Mutations in a minibinder against a bacterial mannose-6-phosphate isomerase-like protein

The target was a bacterial mannose-6-phosphate isomerase-like protein of the cupin superfamily.

Target sequence: MDIKPEDLPVKVEKPWGYEIWYAWTDIYVGKIIHVNAGQKLSLQYHNHKDETSYLLKGRMKLTKGATVDTLTITEIGEGHQWRNRPLEIHTIEAIEDSDVLEVSTPQLDDVVRLQDAYGREGTSAP

Starting minibinder sequence: DKNEEILEEELDKILEDLSGSPEKLKHLRRAIKATITQLERGAKIAGKKRRKNLEKNIKVFKKIYEKSKKQ

The two are predicted to dock like this:
Amino acid sequence: MDIKPEDLPVKVEKPWGYEIWYAWTDIYVGKIIHVNAGQKLSLQYHNHKDETSYLLKGRMKLTKGATVDTLTITEIGEGHQWRNRPLEIHTIEAIEDSDVLEVSTPQLDDVVRLQDAYGREGTSAP
Amino acid sequence: DKNEEILEEELDKILEDLSGSPEKLKHLRRAIKATITQLERGAKIAGKKRRKNLEKNIKVFKKIYEKSKKQ
């Protein structure tokens, strides 16, 4: 990964939209995540990363659970806040164009993808 | 700084999309206020180069916060 903390903010393109990384310190990373309507992030978990998110604009489906067999799906709108602790399985899917504010601990390559609409299963790249 | 414009442009776009909705703007302001507090905390412990960058971003978030009150 070629991005350095002092280069921020930077835009990072994704198959489902993009991220804007606006902060990267020794103890946290701050991002704005844009998800295009109808797109879904990978179903994933983190071994160490702890993250908290806030839906700024849009409407999404939030999937969360401890195991694949116990996943719950909640429709969320502006103002909803949620946390993904280490090992919690999660994803979000945009019903309409959506923007999420996320803060996390700084393990940027700590992703285990279980299912991915873009063929990235088992990859860990941010 | 050109990279700083990326953040401001994105936040301005979000602000414009929420214009006319006092309830949604209140949620935006809450998130921005928390972000400013977090960035200020990070700037206090960062090295000089990283601190300058964080302080520039704090100014952007503060600018958007104030603009949101006028929407």

All structures and outcomes here were computed rather than measured, with each effect judged by comparing predicted complexes.

The first candidate introduced R30F and R50E, and its predicted affinity was higher than that of the starting design. In the binder's second helix, Arg30 had only grazed target Tyr54, whereas Phe30 packed against it. In the third helix, Arg50 had lain against target Pro5 and Thr25 and formed a salt bridge with Asp26, while Glu50 made no lasting contact. The new aromatic packing may have outweighed that loss, although neither mutation was tested alone. This candidate became the template, the best design so far and the basis for further mutations.

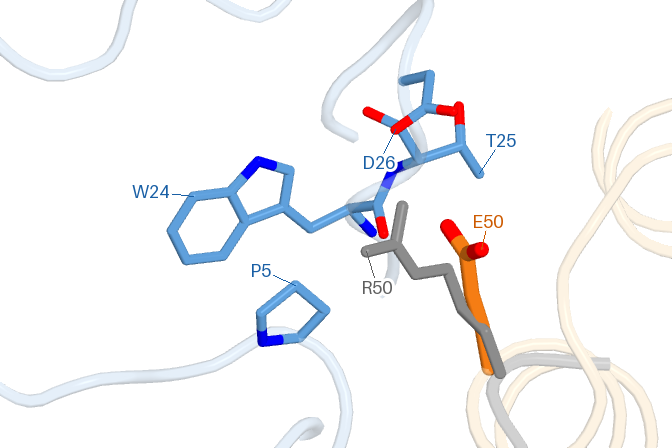
R50E near target Pro5, Thr25 and Asp26, with the old side chain in gray, the new one in orange and target residues in blue. Only one of the repeated predictions is pictured each time, with dashes for its possible hydrogen bonds; some don't hold up in repeat predictions, and the text doesn't count them.

Combining E10D and L18I in the first helix gave a far lower predicted affinity than the template's. Like the glutamate before it, Asp10 hydrogen-bonded to target Tyr18, packed against Tyr18 and Ile20, and sat near the like-charged Asp99. Ile18 retained the contact with target Lys57. A hydrogen bond from the backbone of binder Gln38 to target Tyr28 disappeared, but the contacts did not explain so large a drop.

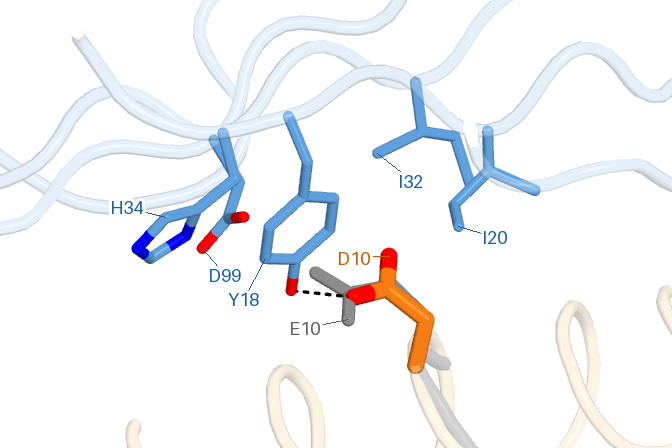
E10D beside target Tyr18, Ile20 and Asp99.

With K24E alone, in the second helix, predicted affinity was far lower. Lys24 had formed a salt bridge with Glu78 in a target loop, and the mutation put two carboxylates side by side instead. Binder Asp17 also lost its salt bridge to target Lys57. Turning attraction into repulsion was the likely cause.

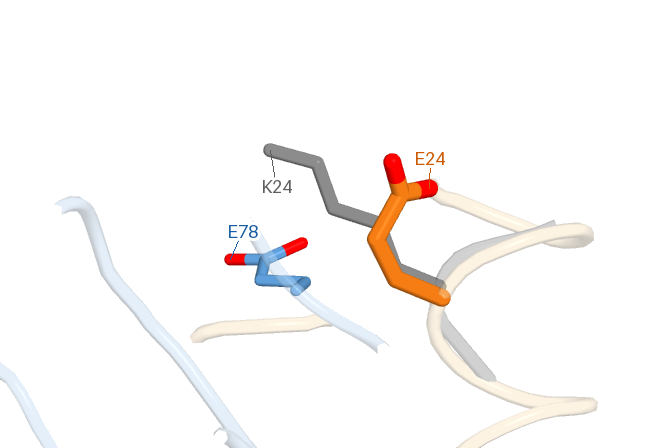
K24E next to target Glu78.

The next candidate carried I14R in the first helix, and predicted affinity fell far below the template's. Ile14 had packed against target Asp99. An arginine might seem a natural partner for that acid, but the mutant could not be placed reliably on the target, so its contacts were unknown. Possibly the site had no room for a long, charged side chain.

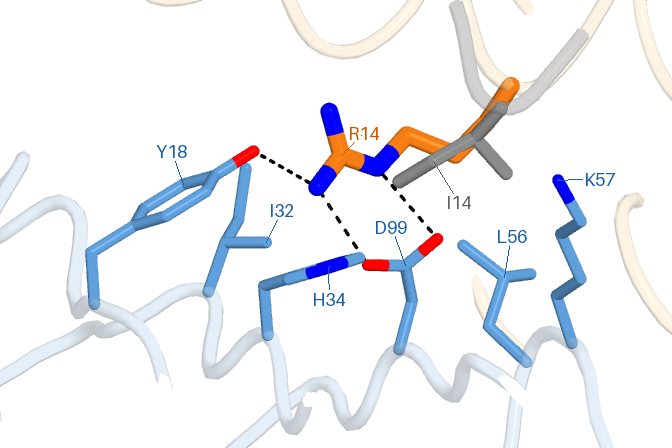
I14R with target Ile32, Leu56, Lys57 and Asp99.

Pairing L18K in the first helix with L54Q in the third made predicted affinity much lower. Leu18 had rested against target Lys57, and Leu54 against target Ala23. Lys18 instead hydrogen-bonded to the backbone of target Leu56 and formed a salt bridge with Glu78, while Gln54 hydrogen-bonded to target Tyr28. Binder Lys24 and His27 both stopped packing against Glu78. The new polar bonds apparently did not repay the packing they displaced.

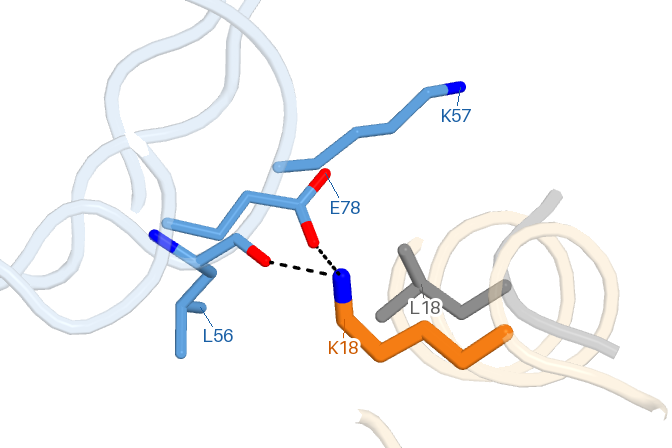
L18K among target Leu56, Lys57 and Glu78.

Predicted affinity was lower for the candidate bearing E10Y and Q38I. Tyr10 traded the hydrogen bond to target Tyr18 for one to Asp99 and extended its packing to Ile32. Ile38, in the second helix, kept the glutamine's contacts with target Tyr28 and Val103. However, binder Leu11 lost touch with target Ile32, and binder His27 no longer packed against Tyr54. Removing a charge clash with Asp99 may thus have come at the expense of existing packing.

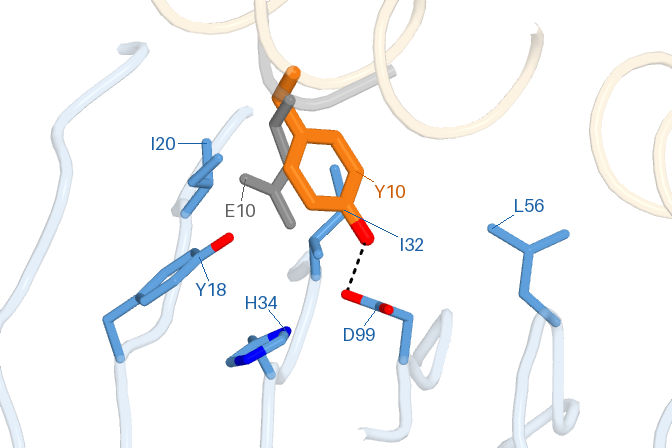
E10Y with target Tyr18, Ile20, Ile32 and Asp99.

L28G and A31Y, both in the second helix, left predicted affinity far lower. Leu28 had only brushed target Leu56, and Ala31 had sat against target Tyr54. No trustworthy arrangement of the new complex emerged. Glycine tends to destabilize helices and tyrosine needs much more space than alanine, so either mutation could have been responsible.

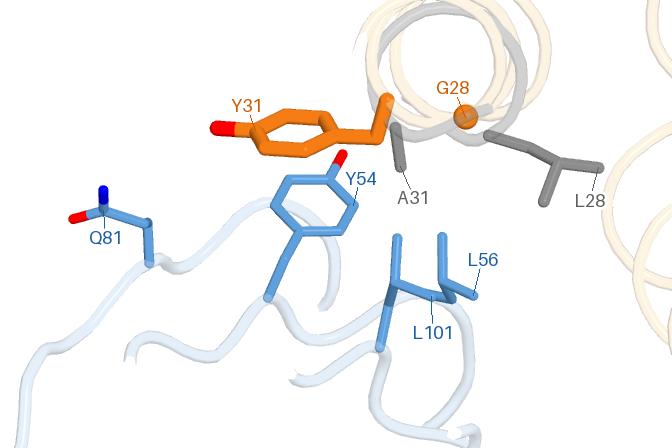
A31Y and L28G near target Tyr54, Leu56 and Leu101.

A candidate with A31F and T35W in the same helix also had a much lower predicted affinity. Phe31 reached beyond target Tyr54 to Leu56 and Leu101. Trp35 kept the threonine's packing against target Tyr22, hydrogen-bonded to it and touched Val103. Yet binder His27 lost both its packing and its backbone hydrogen bond with Tyr54, and binder Leu18 left target Lys57. The large rings may have propped neighboring residues away from the surface.

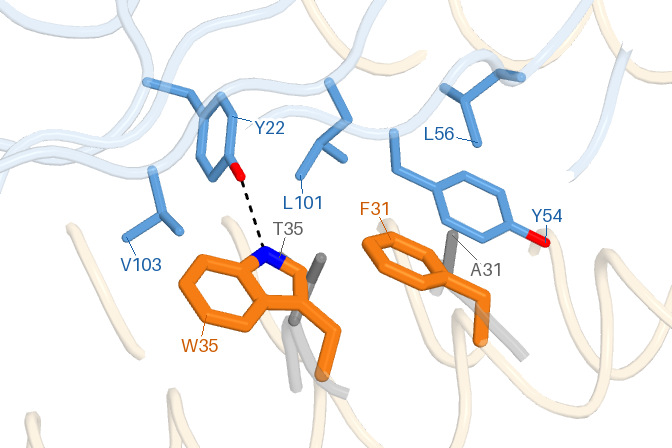
A31F and T35W with target Tyr22, Tyr54, Leu56, Leu101 and Val103.

When I6W was combined with I14R in the first helix, predicted affinity was far lower. The isoleucines had packed against target Ile20 and Asp99, respectively, and the mutant's placement was too uncertain to assign new contacts. Because I14R had done similar damage alone, little could be learned about Trp6.

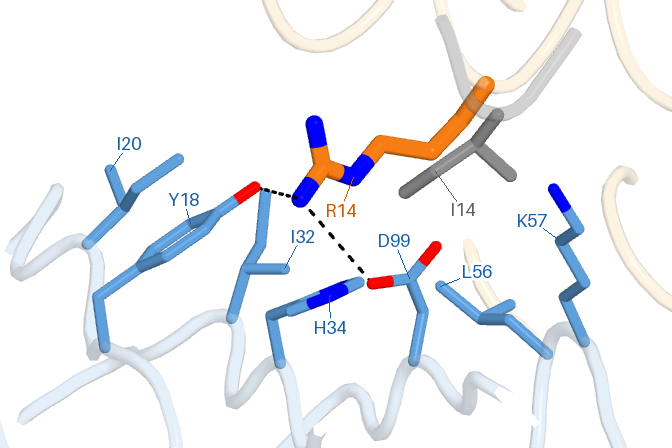
I14R amid target Tyr18, Ile32, Leu56 and Asp99.

The first-helix mutations E4L and K13R yielded a higher predicted affinity. Glu4 had scarcely reached target Pro9, whereas Leu4 packed against its nonpolar ring. Lys13 had made only glancing contact with target Tyr18 and His34, but Arg13 hydrogen-bonded to both and formed a salt bridge with Asp99, despite lying near the positive Lys57. Arginine's broad guanidinium group can engage several partners at once, which plausibly suited this polar patch. Either mutation or both could have supplied the gain, and both entered the template.

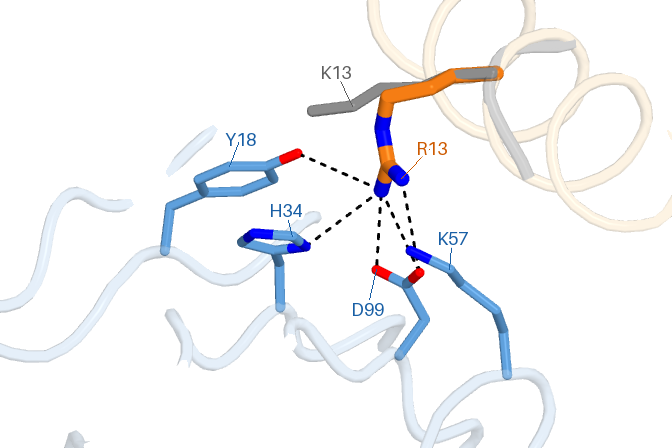
K13R beside target Tyr18, His34, Lys57 and Asp99.

Predicted affinity was essentially unchanged by Q38Y and K49N. Tyr38 preserved the packing against target Tyr28 and Val103 and added a hydrogen bond to Tyr22. In the third helix, Lys49 had hardly touched target Glu6, and Asn49 had no consistent partner. The added hydrogen bond brought no evident net benefit, and the template was retained.

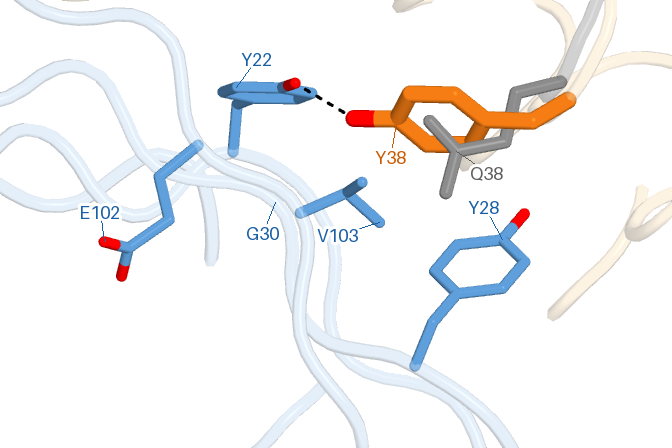
Q38Y with target Tyr22, Tyr28 and Val103.

The single mutation N57I, in the third helix, raised predicted affinity. Asn57 had hydrogen-bonded to the backbone of target Tyr22, whereas Ile57 packed against Tyr22 and Pro9, a surface also contacted by binder Leu7. Covering this largely nonpolar patch was probably worth more than a hydrogen bond that water could also supply. Ile57 was carried forward in the new template.

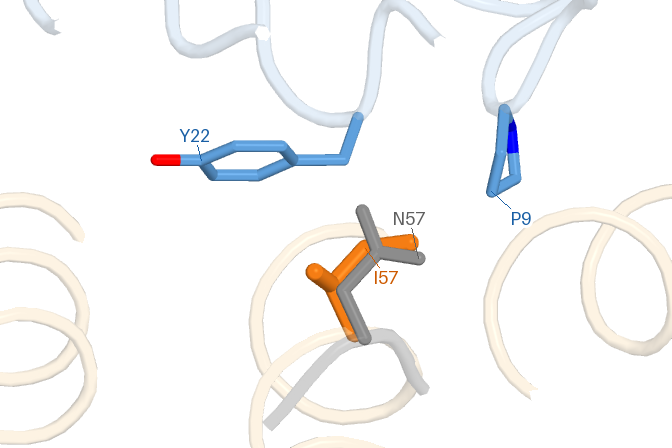
N57I next to target Pro9 and Tyr22.

For L18I together with E50H, predicted affinity came out far lower. Ile18 met target Lys57 just as leucine had. Glu50, which in this template rested against target Thr25, gave way to a histidine that only skimmed Pro5. These modest changes did not account for the size of the loss. Both candidates containing L18I had fared poorly, perhaps because a β-branched residue suits a helix less well, but that mutation was not isolated.

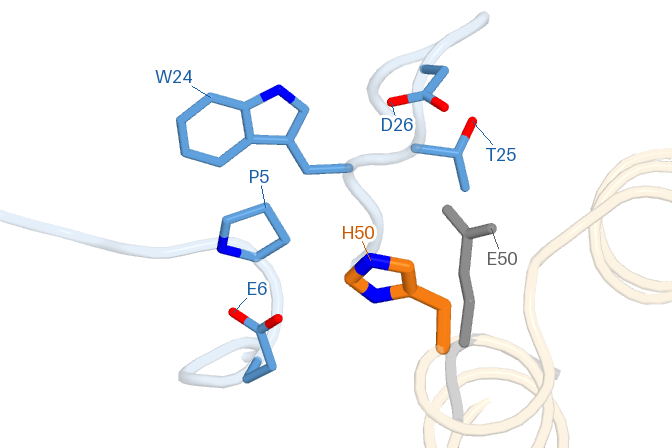
E50H near target Pro5, Thr25 and Asp26.

The second-helix pair A31L and L39I lowered predicted affinity sharply. Leu31 still packed against target Tyr54, but the backbone of binder His27 lost its hydrogen bond to that tyrosine. Ile39 kept the leucine's contact with target Tyr22, while a hydrogen bond from its backbone replaced the packing against Tyr28. Contacts also shifted along the first helix, where Ile6 moved from target Ile20 to Lys11, suggesting that the whole binder had settled differently.

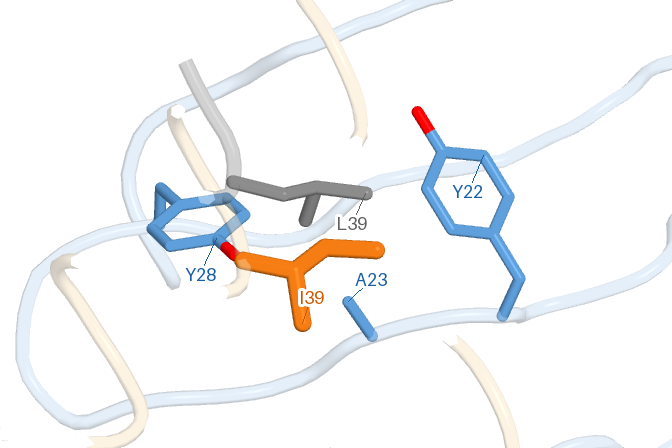
L39I beside target Tyr22, Ala23 and Tyr28.

With I6T and K24N, predicted affinity was far below that of the template. The smaller, more polar Thr6 touched target Lys11 instead of Ile20. Asn24 stayed against target Glu78 but, being neutral, could not form the lysine's salt bridge. This agreed with K24E in pointing to a need for positive charge there, although the lost hydrophobic contact at position 6 may also have mattered.

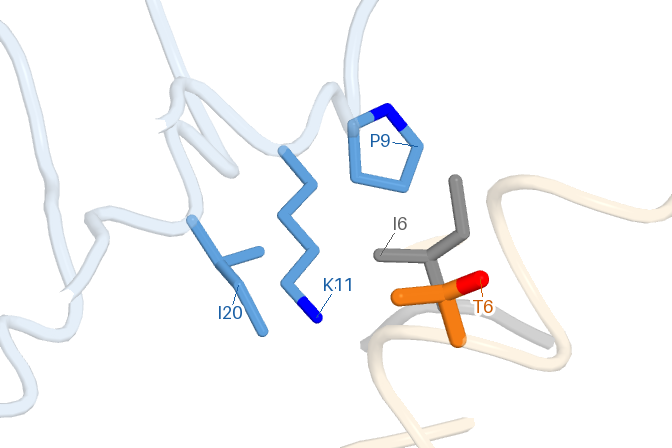
I6T with target Pro9, Lys11 and Ile20.

A31M on its own produced a lower predicted affinity. Methionine kept the alanine's contact with target Tyr54 and added Leu56 and Leu101. In exchange, Tyr54 lost its packing with binder Phe30 and its hydrogen bond to the backbone of binder His27. This single mutation gave the clearest sign that bulk at position 31 disturbed the close fit around Tyr54.

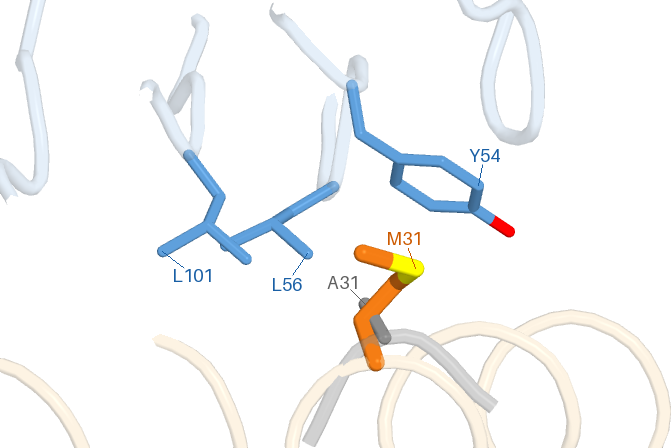
A31M among target Tyr54, Leu56 and Leu101.

A candidate combining R13S and A31L showed a much lower predicted affinity. In the template, Arg13 hydrogen-bonded to target His34 and paired with Asp99, whereas the short Ser13 held no stable contact. Leu31 lay against target Tyr54, but the His27 hydrogen bond and Phe30 packing that the binder had made there vanished, as with methionine. Losses at both sites probably contributed.

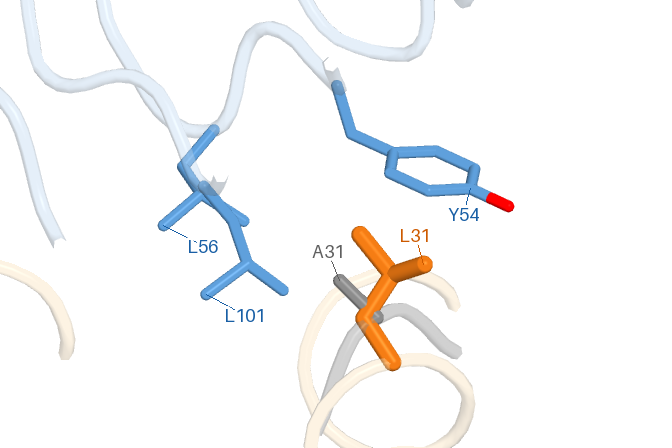
A31L near target Tyr54, Leu56 and Leu101.

The best design overall was the template carrying E4L, K13R, R30F, R50E and N57I. Its predicted affinity was far higher than that of the starting design, and its interface was modelled with confidence.

Final sequence: DKNLEILEEELDRILEDLSGSPEKLKHLRFAIKATITQLERGAKIAGKKERKNLEKIIKVFKKIYEKSKKQ

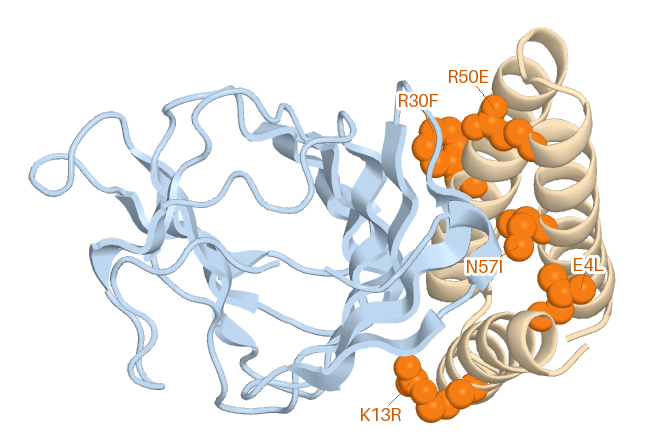
The whole final complex, with the target in pale blue, the binder in pale orange and side chains that differ from the start as orange spheres.

Taken together, the predictions favored a binder that covered target Pro9, Ile20 and Tyr22 with nonpolar side chains, here Leu4, Ile6, Leu7, Leu39, Ile57 and Phe61, of which only Ile57 was shown to help on its own. Around target Tyr54 they favored a small residue at binder position 31, accompanied by an aromatic ring at 30 and the backbone hydrogen bond from His27. Positive side chains were preferred at binder position 24, facing target Glu78, and apparently at 13, where arginine reached target His34 and Asp99. Nearby, the best design kept Glu10 bonded to target Tyr18 and retained the aliphatic Ile14 and Leu18.

The predictions disfavored an acid at binder position 24, arginine at 14 and added bulk at 31. Replacements of binder Ile6, Glu10 and Leu18 also fared poorly, though they were tried only alongside other mutations. Extra hydrogen bonds or packing often failed to raise predicted affinity when they came at the cost of established contacts with target Tyr54 and Glu78.